The target was the DUF3861 domain-containing protein from Crenobacter luteus.

Target sequence: MQGHQYRITVAPLGADGLPHGEALAFDAPCHDDMLAVAARLKTAALFDDDTTTRLAVGLKLFGEVLIEQRAHPLFAPLAGGAFADFMRGLKTAARTASND

Starting nanobody, numbered sequentially along the chain: QVQLVESGGGLVQAGGSLRLSCAASGRTFSNYDMGWFRQAQGKEREFVATIDWDGRGTYYTNSVKGRFTISRDDATNTVYLQMNSLKPEDTAIYYCAASDPYSLTLDEEEEAYSYWGQGTQVTVSS

Co-folded model of the target and the binder:
Amino acid sequence: MQGHQYRITVAPLGADGLPHGEALAFDAPCHDDMLAVAARLKTAALFDDDTTTRLAVGLKLFGEVLIEQRAHPLFAPLAGGAFADFMRGLKTAARTASND
Amino acid sequence: QVQLVESGGGLVQAGGSLRLSCAASGRTFSNYDMGWFRQAQGKEREFVATIDWDGRGTYYTNSVKGRFTISRDDATNTVYLQMNSLKPEDTAIYYCAASDPYSLTLDEEEEAYSYWGQGTQVTVSS
């Protein structure tokens, strides 16, 4: 498999901020280096670091499903539309910041 | 799967022009960002140009800006690289590549591209 493989764990937190209850864990392939992507997006300073991290991880998890399921009727309307434009805008912002 | 086949390479004198073509087959061409890379003998492959899936965004490496133009024709599933004012330094094997627009890797990086052609040789004589 080309690309990267990650283990994603969603661990509920209790009121004390510590893990509490059962976690959801799964392995996810990703065409991007997710850690490098998150770091690059942070240099663009569009949002604070926590927001940017959630955006980067969420976009990559969702985007890989879109790639795999491009023909599914649920996802077909997103192909080449506003979501692709959003991804282009995000990459443009990251590229501009890196050229400082 | 997308298959990419480059053509239009050859021998040209410095100052001359060539137009490279990359014919895509298989899946829908209009779903991909397209790029050109090149590799000179003894060097690492380097980014040349990219064009977004809808043709509105283009980006070029600094050494070719103003001389090379990337374009696409979705009716014929073809991407082009018009190369003008060629220099001996442009001598290389030129590769066409396709990237999913949902990749967050910048299009100037090879890792953004999932599909690659076999390459076409461009030789610029001094």
């Amino acid at each position: 498999m080309q690309g990267h493989q990650y283990r994603i764990t969603v661990a509920p937190l209790g009121a004390d901020g510590l893990p509490h209850g059962e976690a959801l864990a799964f392995d996810a392939p990703c065409h991007d280096d997710m850690l490098a992507v998150a770091a690059r997006l942070k240099t663009a300073a569009l949002f604070d670091d926590d927001t940017t991290t959630r955006l980067a991880v969420g976009l990559k998890l969702f985007g890989e499903v879109l790639i795999e399921q491009r023909a599914h009727p649920l996802f077909a309307p997103l192909a080449g539309g506003a979501f692709a434009d959003f991804m282009r805008g995000l990459k443009t912002a990251a590229r501009t910041a890196s050229n400082d | 799967q997308v298959q990419l086949v480059e053509s239009g390479g050859g021998l040209v004198q410095a100052g001359g022009s060539l137009r490279l073509s990359c014919a895509a087959s298989g899946r829908t061409f209009s779903n991909y960002d397209m790029g050109w890379f090149r590799q000179a003998q003894g060097k690492e492959r380097e980014f040349v140009a990219t064009i977004d899936w809808d043709g509105r965004g283009t980006y070029y490496t600094n050494s070719v800006k103003g001389r090379f133009t990337i374009s696409r024709d979705d009716a014929t599933n073809t991407v082009y690289l018009q190369m003008n004012s060629l220099k001996p330094e442009d001598t290389a094997i030129y590769y066409c590549a396709a990237s999913d627009p949902y990749s967050l890797t910048l299009d100037e990086e090879e890792e953004a591209y999932s599909y690659w052609g076999q390459g076409t040789q461009v030789t610029v004589s001094s």

All structures and binding effects described here were computed, and none was measured.

## Round 1

The nanobody received W53→N + L106→E. W53, in CDR2, had rested against target G80 and A84, and L106, in CDR3, against target R40, K91 and R95. The pair was predicted to impair binding, and the starting design remained the current lead. The complex could not be modelled reliably, so the loss of nonpolar surface was only a possible cause.

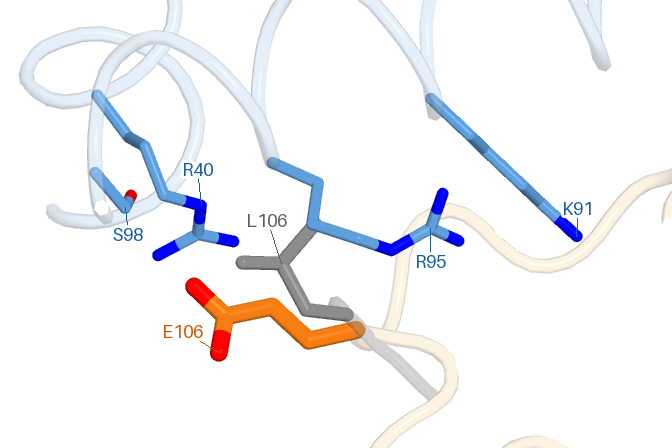
L106→E near target R40, K91 and R95, with the old side chain gray, the new one orange and target residues blue. The close-ups each come from a single predicted structure, whose polar contacts are dashed; the description keeps to bonds found in a majority of the models.

## Round 2

Y102→R + S114→T altered CDR3. Y102 had contacted target L66, F83 and A84 and hydrogen-bonded with K60 and the L78 backbone, while S114 only grazed target Q2 and H31. Predicted affinity decreased, and the pair was dropped. No dependable structure emerged, though arginine may have been unwelcome near target K60 and R70.

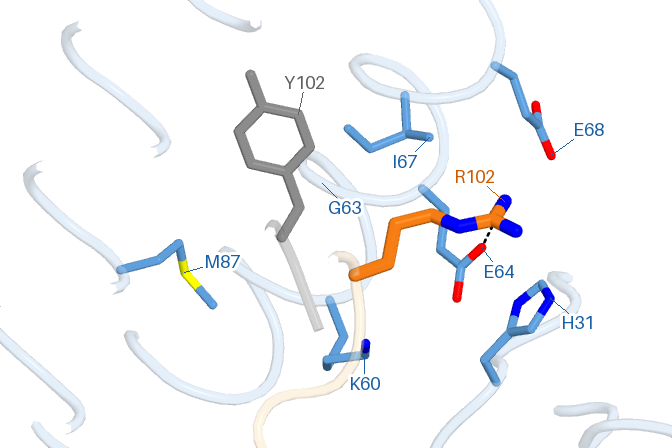
Y102→R near target K60, E64 and I67.

## Round 3

This round combined D54→Q + D100→E + L104→W + E108→W. The acidic residues had formed salt bridges with target R88, R70 and R95, respectively, and L104 had sat among target V37, L59, K60 and M87. The result was a predicted loss, leaving the lead unchanged. With the binding geometry uncertain, no single mutation could be blamed.

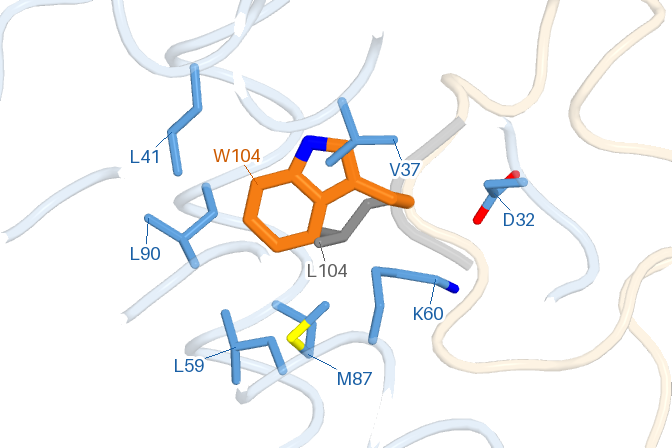
L104→W among target V37, L59, K60 and M87.

## Round 4

P101→W + S103→R changed the middle of CDR3. P101 had made only glancing contact with target R70, M87 and K91. S103 had hydrogen-bonded to target D32 and, through its backbone, to K91. Predicted affinity increased greatly, and this design became the current lead.

W101 spread over target A79, G80, F83, A84 and M87. R103 formed a salt bridge with target D32 and a hydrogen bond to the H31 backbone, keeping the link to K91. Covering a nonpolar patch and pairing opposite charges probably both helped, although their shares were not separated.

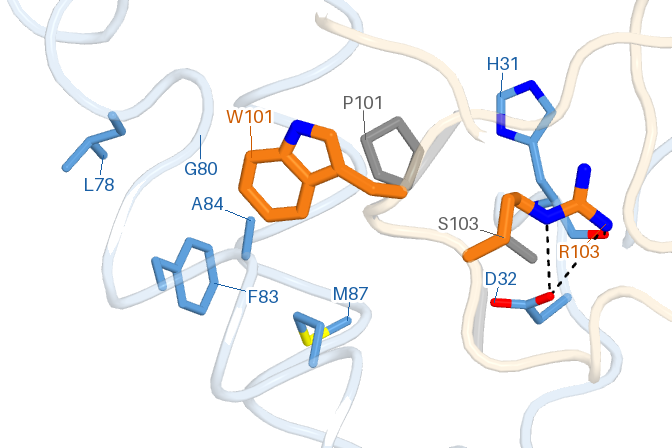
P101→W + S103→R with target H31, D32, F83 and M87.

## Round 5

Next came S99→R + Y102→E. S99 had no persistent target contact, and Y102 now lay against target I67. The pair was predicted to improve binding and was carried forward.

E102 contacted target L66 and I67, formed a salt bridge with R70 and made a backbone hydrogen bond to K60. Nanobody W53 also gained a hydrogen bond to the target A79 backbone. An acid plausibly suited this basic neighborhood, consistent with the predicted loss when arginine was tried here. R99 only brought a like charge near target K91, so its contacts offered no explanation for the gain.

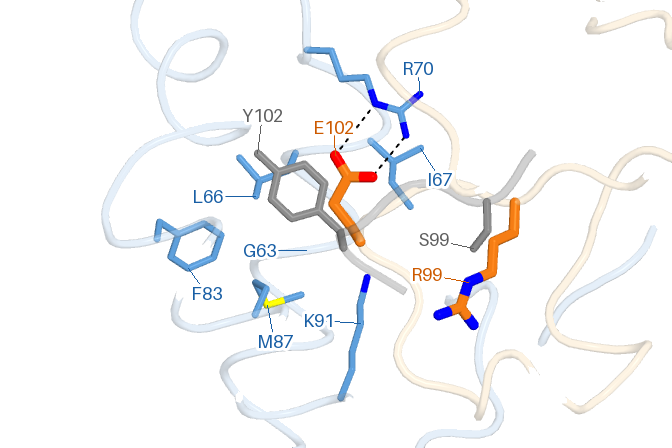
Y102→E + S99→R with target L66, I67, R70 and K91.

## Round 6

The mutations were D33→E + D54→Q + T105→S + L106→N. Nanobody D33, in CDR1, and D54 had formed salt bridges with target K91 and R88, respectively. T105 had hydrogen-bonded to target D32, and L106 had touched target R40, A94 and R95. A predicted gain made this the new lead.

E33 kept the K91 salt bridge, Q54 hydrogen-bonded to R88, S105 fitted more closely against D32, and N106 retained contact with R40. Polar residues may have suited this charged surface, but the modest contact changes did not single out a cause.

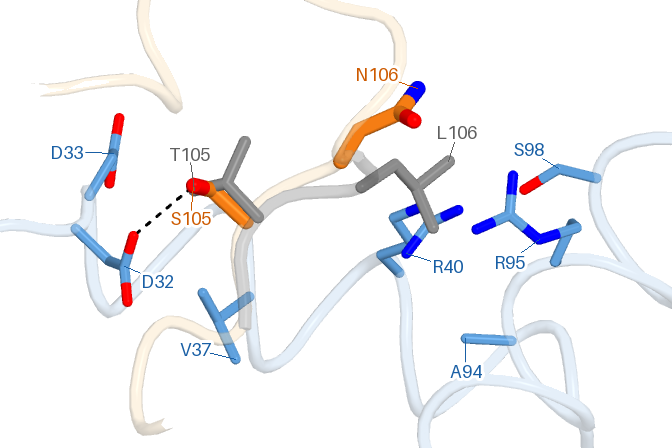
T105→S + L106→N near target D32, R40 and R95.

## Round 7

F29→I + S114→D replaced a CDR1 residue with no lasting target contact and a serine that brushed target H31. Predicted affinity was essentially unchanged, and neither mutation was kept. Both positions stayed peripheral, which probably explained the tolerance. Nanobody E102 traded its salt bridge with target R70 for one with K60.

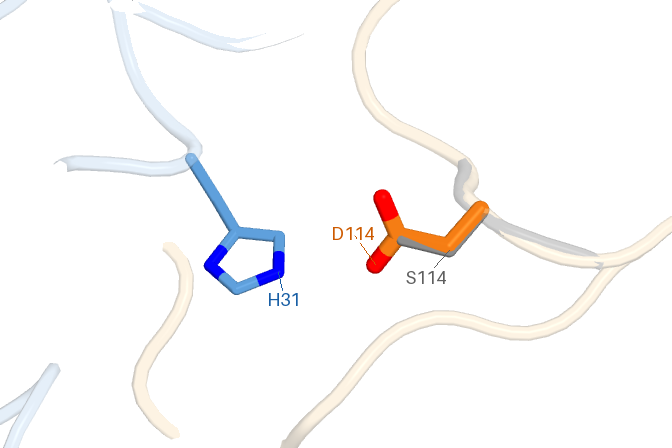
S114→D beside target H31.

## Round 8

E33→G + W101→R replaced the acid paired with target K91 and the ring covering target L78, A79, F83 and M87. A large predicted loss followed, and the lead was retained. G33 no longer reached the target. R101 hydrogen-bonded to the target L78 and A79 backbones, but left F83 and M87 and approached the positive R70. The new bonds apparently could not offset the missing salt bridge and nonpolar contact.

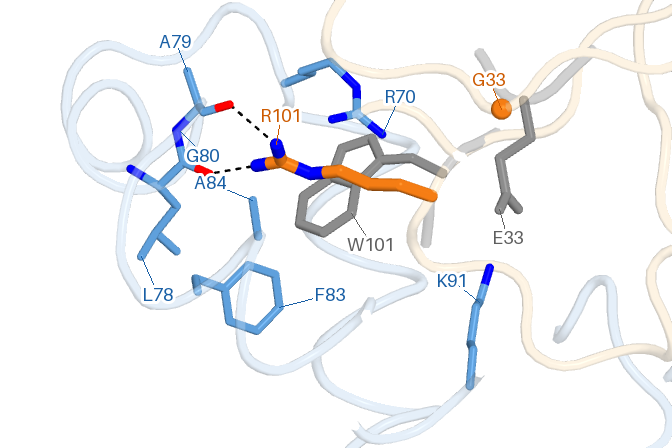
W101→R + E33→G with target R70, A79, F83 and K91.

## Round 9

In D100→P + S114→D, the original D100 had touched target I67 and paired with R70, while S114 lay at the edge of target H31. The combination was predicted to be harmless but brought no gain and was not adopted. P100 kept the I67 contact, and D114 remained marginal. The lost salt bridge seemed dispensable, perhaps because nanobody E102 still paired with R70.

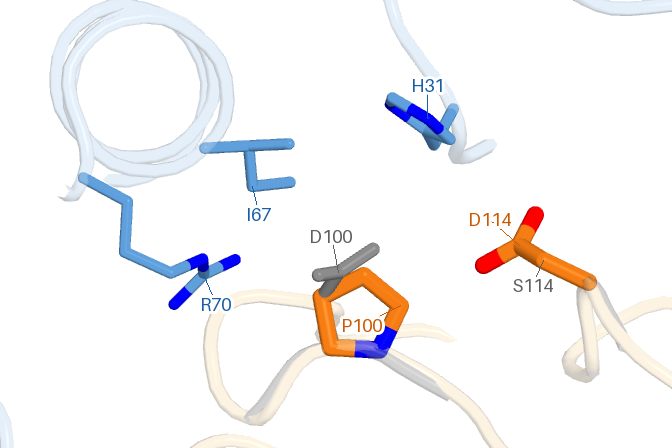
D100→P + S114→D with target H31, I67 and R70.

## Round 10

R103→Y + L104→W changed the arginine paired with target D32 and the leucine nestled among target V37, L59, K60, M87 and K91. Predicted affinity fell sharply, so the lead stood. Y103 hydrogen-bonded to target H31 but could not replace the salt bridge. W104 reached target L41 and L90 while losing L59. Lost charge pairing, an oversized side chain in the pocket, or both could have been responsible.

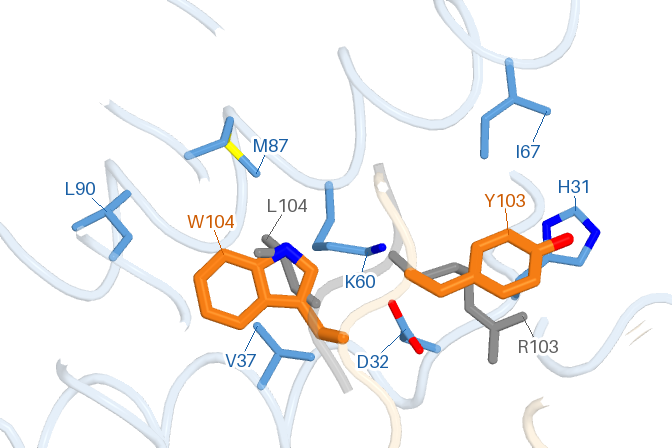
L104→W + R103→Y with target H31, D32, V37 and L90.

## Round 11

D52→E + L104→S lengthened the CDR2 acid paired with target R88 and shortened the side chain between target V37, L59 and M87. The pair was predicted to be very harmful and was discarded. The model gave no trustworthy placement, but a small polar serine would probably have left the hydrophobic pocket unfilled.

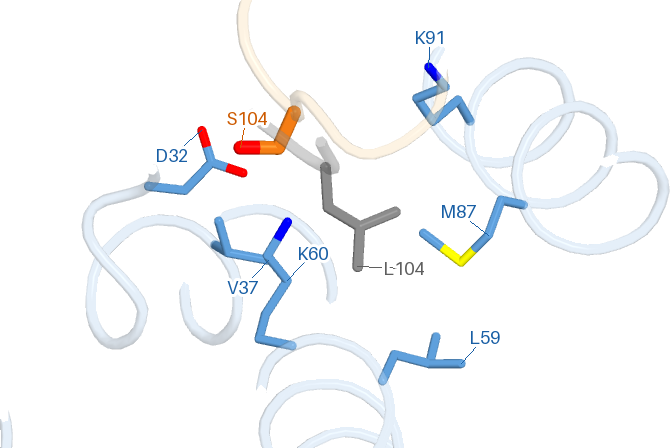
L104→S among target V37, L59 and M87.

## Round 12

N31→Q + L104→E altered a CDR1 contact with target R70 and the same pocket leucine. Binding was predicted to be greatly impaired, and the lead did not change. No reliable complex was obtained. Burying a carboxylate among nonpolar residues was a plausible cost, even with target K60 and K91 nearby.

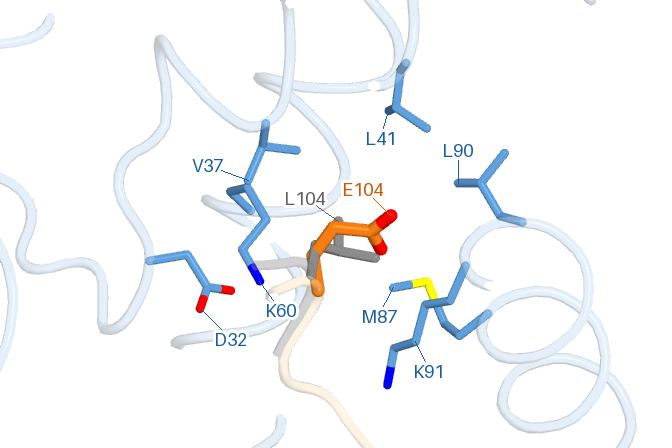
L104→E among target V37, K60, M87 and K91.

## Round 13

Y59→F + L104→M again varied the pocket residue, along with a CDR2 tyrosine that hydrogen-bonded to target T92 and leaned on R95. The predicted effect was neutral, and the lead was kept. F59 preserved the R95 contact without the hydrogen bond, suggesting that the hydroxyl mattered little. M104 still contacted target V37, L59, K60 and M87. Unlike tryptophan, serine or glutamate, methionine resembled leucine in both size and hydrophobicity, which probably explained its tolerance.

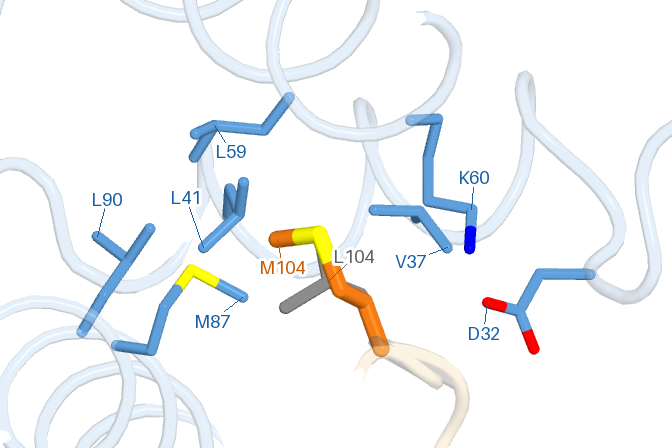
L104→M among target V37, L59 and M87.

## Round 14

This round applied D52→E + Y59→A + D107→Y + E108→L. D52 had paired with target R88, Y59 had contacted target T92 and R95, and D107 and E108 had both formed salt bridges with R95. The set produced a large predicted loss and was rejected. E52 kept its salt bridge and Y107 lay against R95, but A59 and L108 lost contact and the nanobody shifted on the target. Stripping R95 of its acidic partners and the ring at position 59 was a likely contributor.

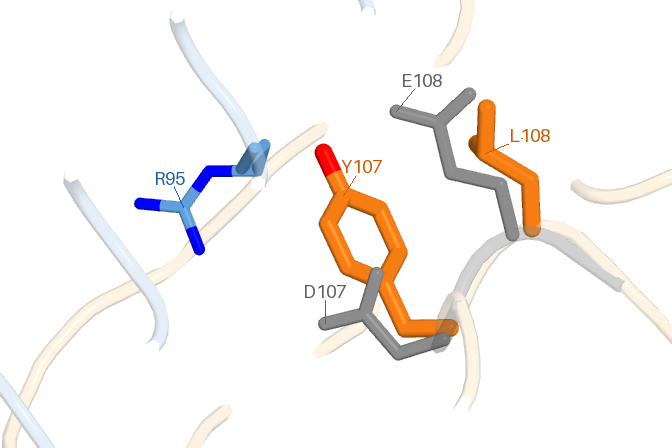
D107→Y + E108→L beside target R95.

## Round 15

E33→D + E102→Y + D107→S + S114→Q restored two starting residues and changed two others. E33, E102 and D107 had paired with target K91, R70 and R95, respectively, and S114 had skimmed target H31. Predicted affinity decreased markedly, and none was carried forward.

D33 kept its salt bridge, and Q114 stayed peripheral. Y102 hydrogen-bonded to target H31 and E64, while S107 hardly reached R95. The missing charge pairs at 102 and 107 may have outweighed the tyrosine's new contacts.

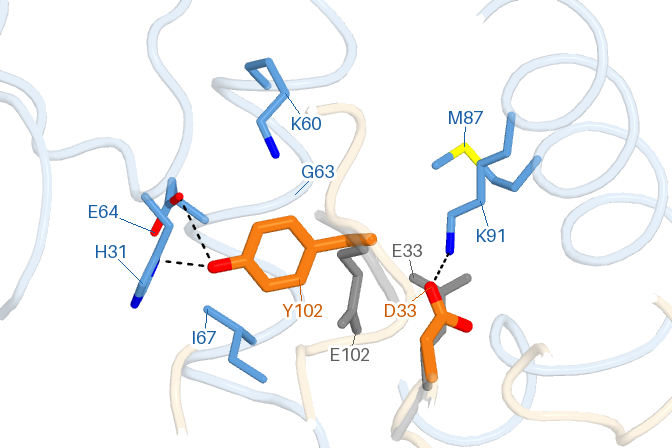
E102→Y + E33→D with target H31, E64 and K91.

## Round 16

W101→I + S105→T replaced the ring over target L78, A79, F83 and M87 and the serine hydrogen-bonded to target D32. The predicted loss was large, and the lead stayed in place. I101 touched only target F83 and A84, and nanobody D52 lost its salt bridge with target R88. T105 kept the D32 hydrogen bonds and had been present in earlier leads, so reduced coverage at 101 was the likelier cause.

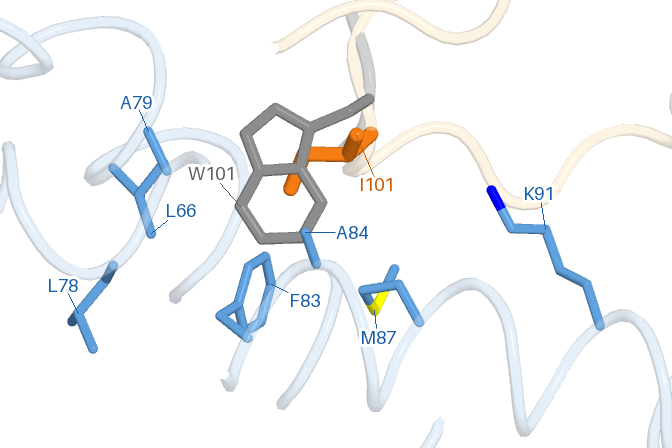
W101→I near target L78, F83, A84 and M87.

## Round 17

D52→S + E102→W + R103→L + D107→S replaced residues that formed salt bridges with target R88, R70, D32 and R95, respectively. The combination was predicted to impair binding severely and was not kept. Its placement on the target was unresolved, but removing so much charge complementarity was a plausible reason.

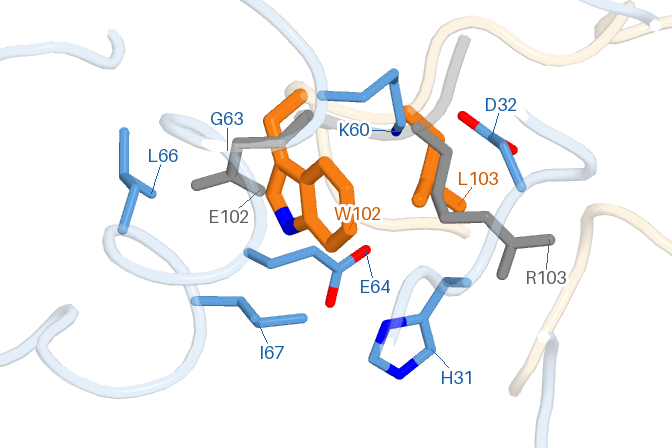
E102→W + R103→L near target H31, D32, K60 and I67.

## Resulting design

The best design was the lead from round 6, with a large predicted gain over the start and a confidently modelled interface. It carried D33→E + D54→Q + S99→R + P101→W + Y102→E + S103→R + T105→S + L106→N.

Final sequence: QVQLVESGGGLVQAGGSLRLSCAASGRTFSNYEMGWFRQAQGKEREFVATIDWQGRGTYYTNSVKGRFTISRDDATNTVYLQMNSLKPEDTAIYYCAARDWERLSNDEEEEAYSYWGQGTQVTVSS

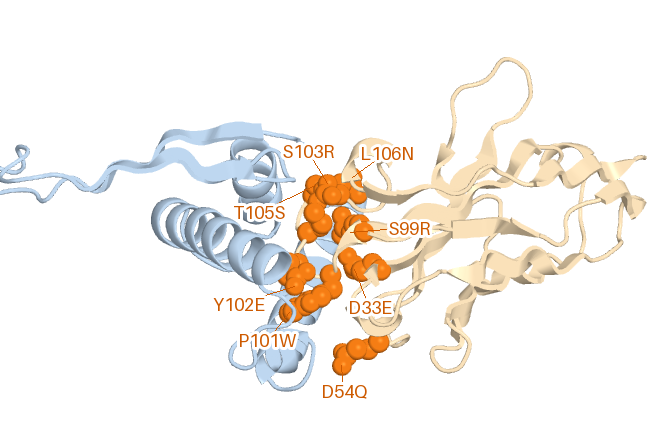
The final complex, with the target pale blue, the nanobody pale orange and side chains that differ from the start as orange spheres.

## What the predictions favored

The predictions favored a CDR3 that combined hydrophobic anchors with matched charges, although most positions were changed only in combination. Nanobody position 101 did best with tryptophan over target L78, A79, F83 and M87. Position 104 called for leucine or methionine in the pocket lined by target V37, L59 and M87. Arginine at 103 and a small hydroxyl side chain at 105 suited target D32.

Acids were favored opposite the target's basic residues: 102 near R70 and K60, 33 at K91, 52 at R88, and 107 and 108 at R95. An aromatic ring at 59 also suited R95. Nanobody positions 29, 100 and 114 tolerated some change. The predictions argued against polar, charged or oversized residues at 104, a smaller or positive residue at 101, arginine at 102, and removing several salt bridges at once.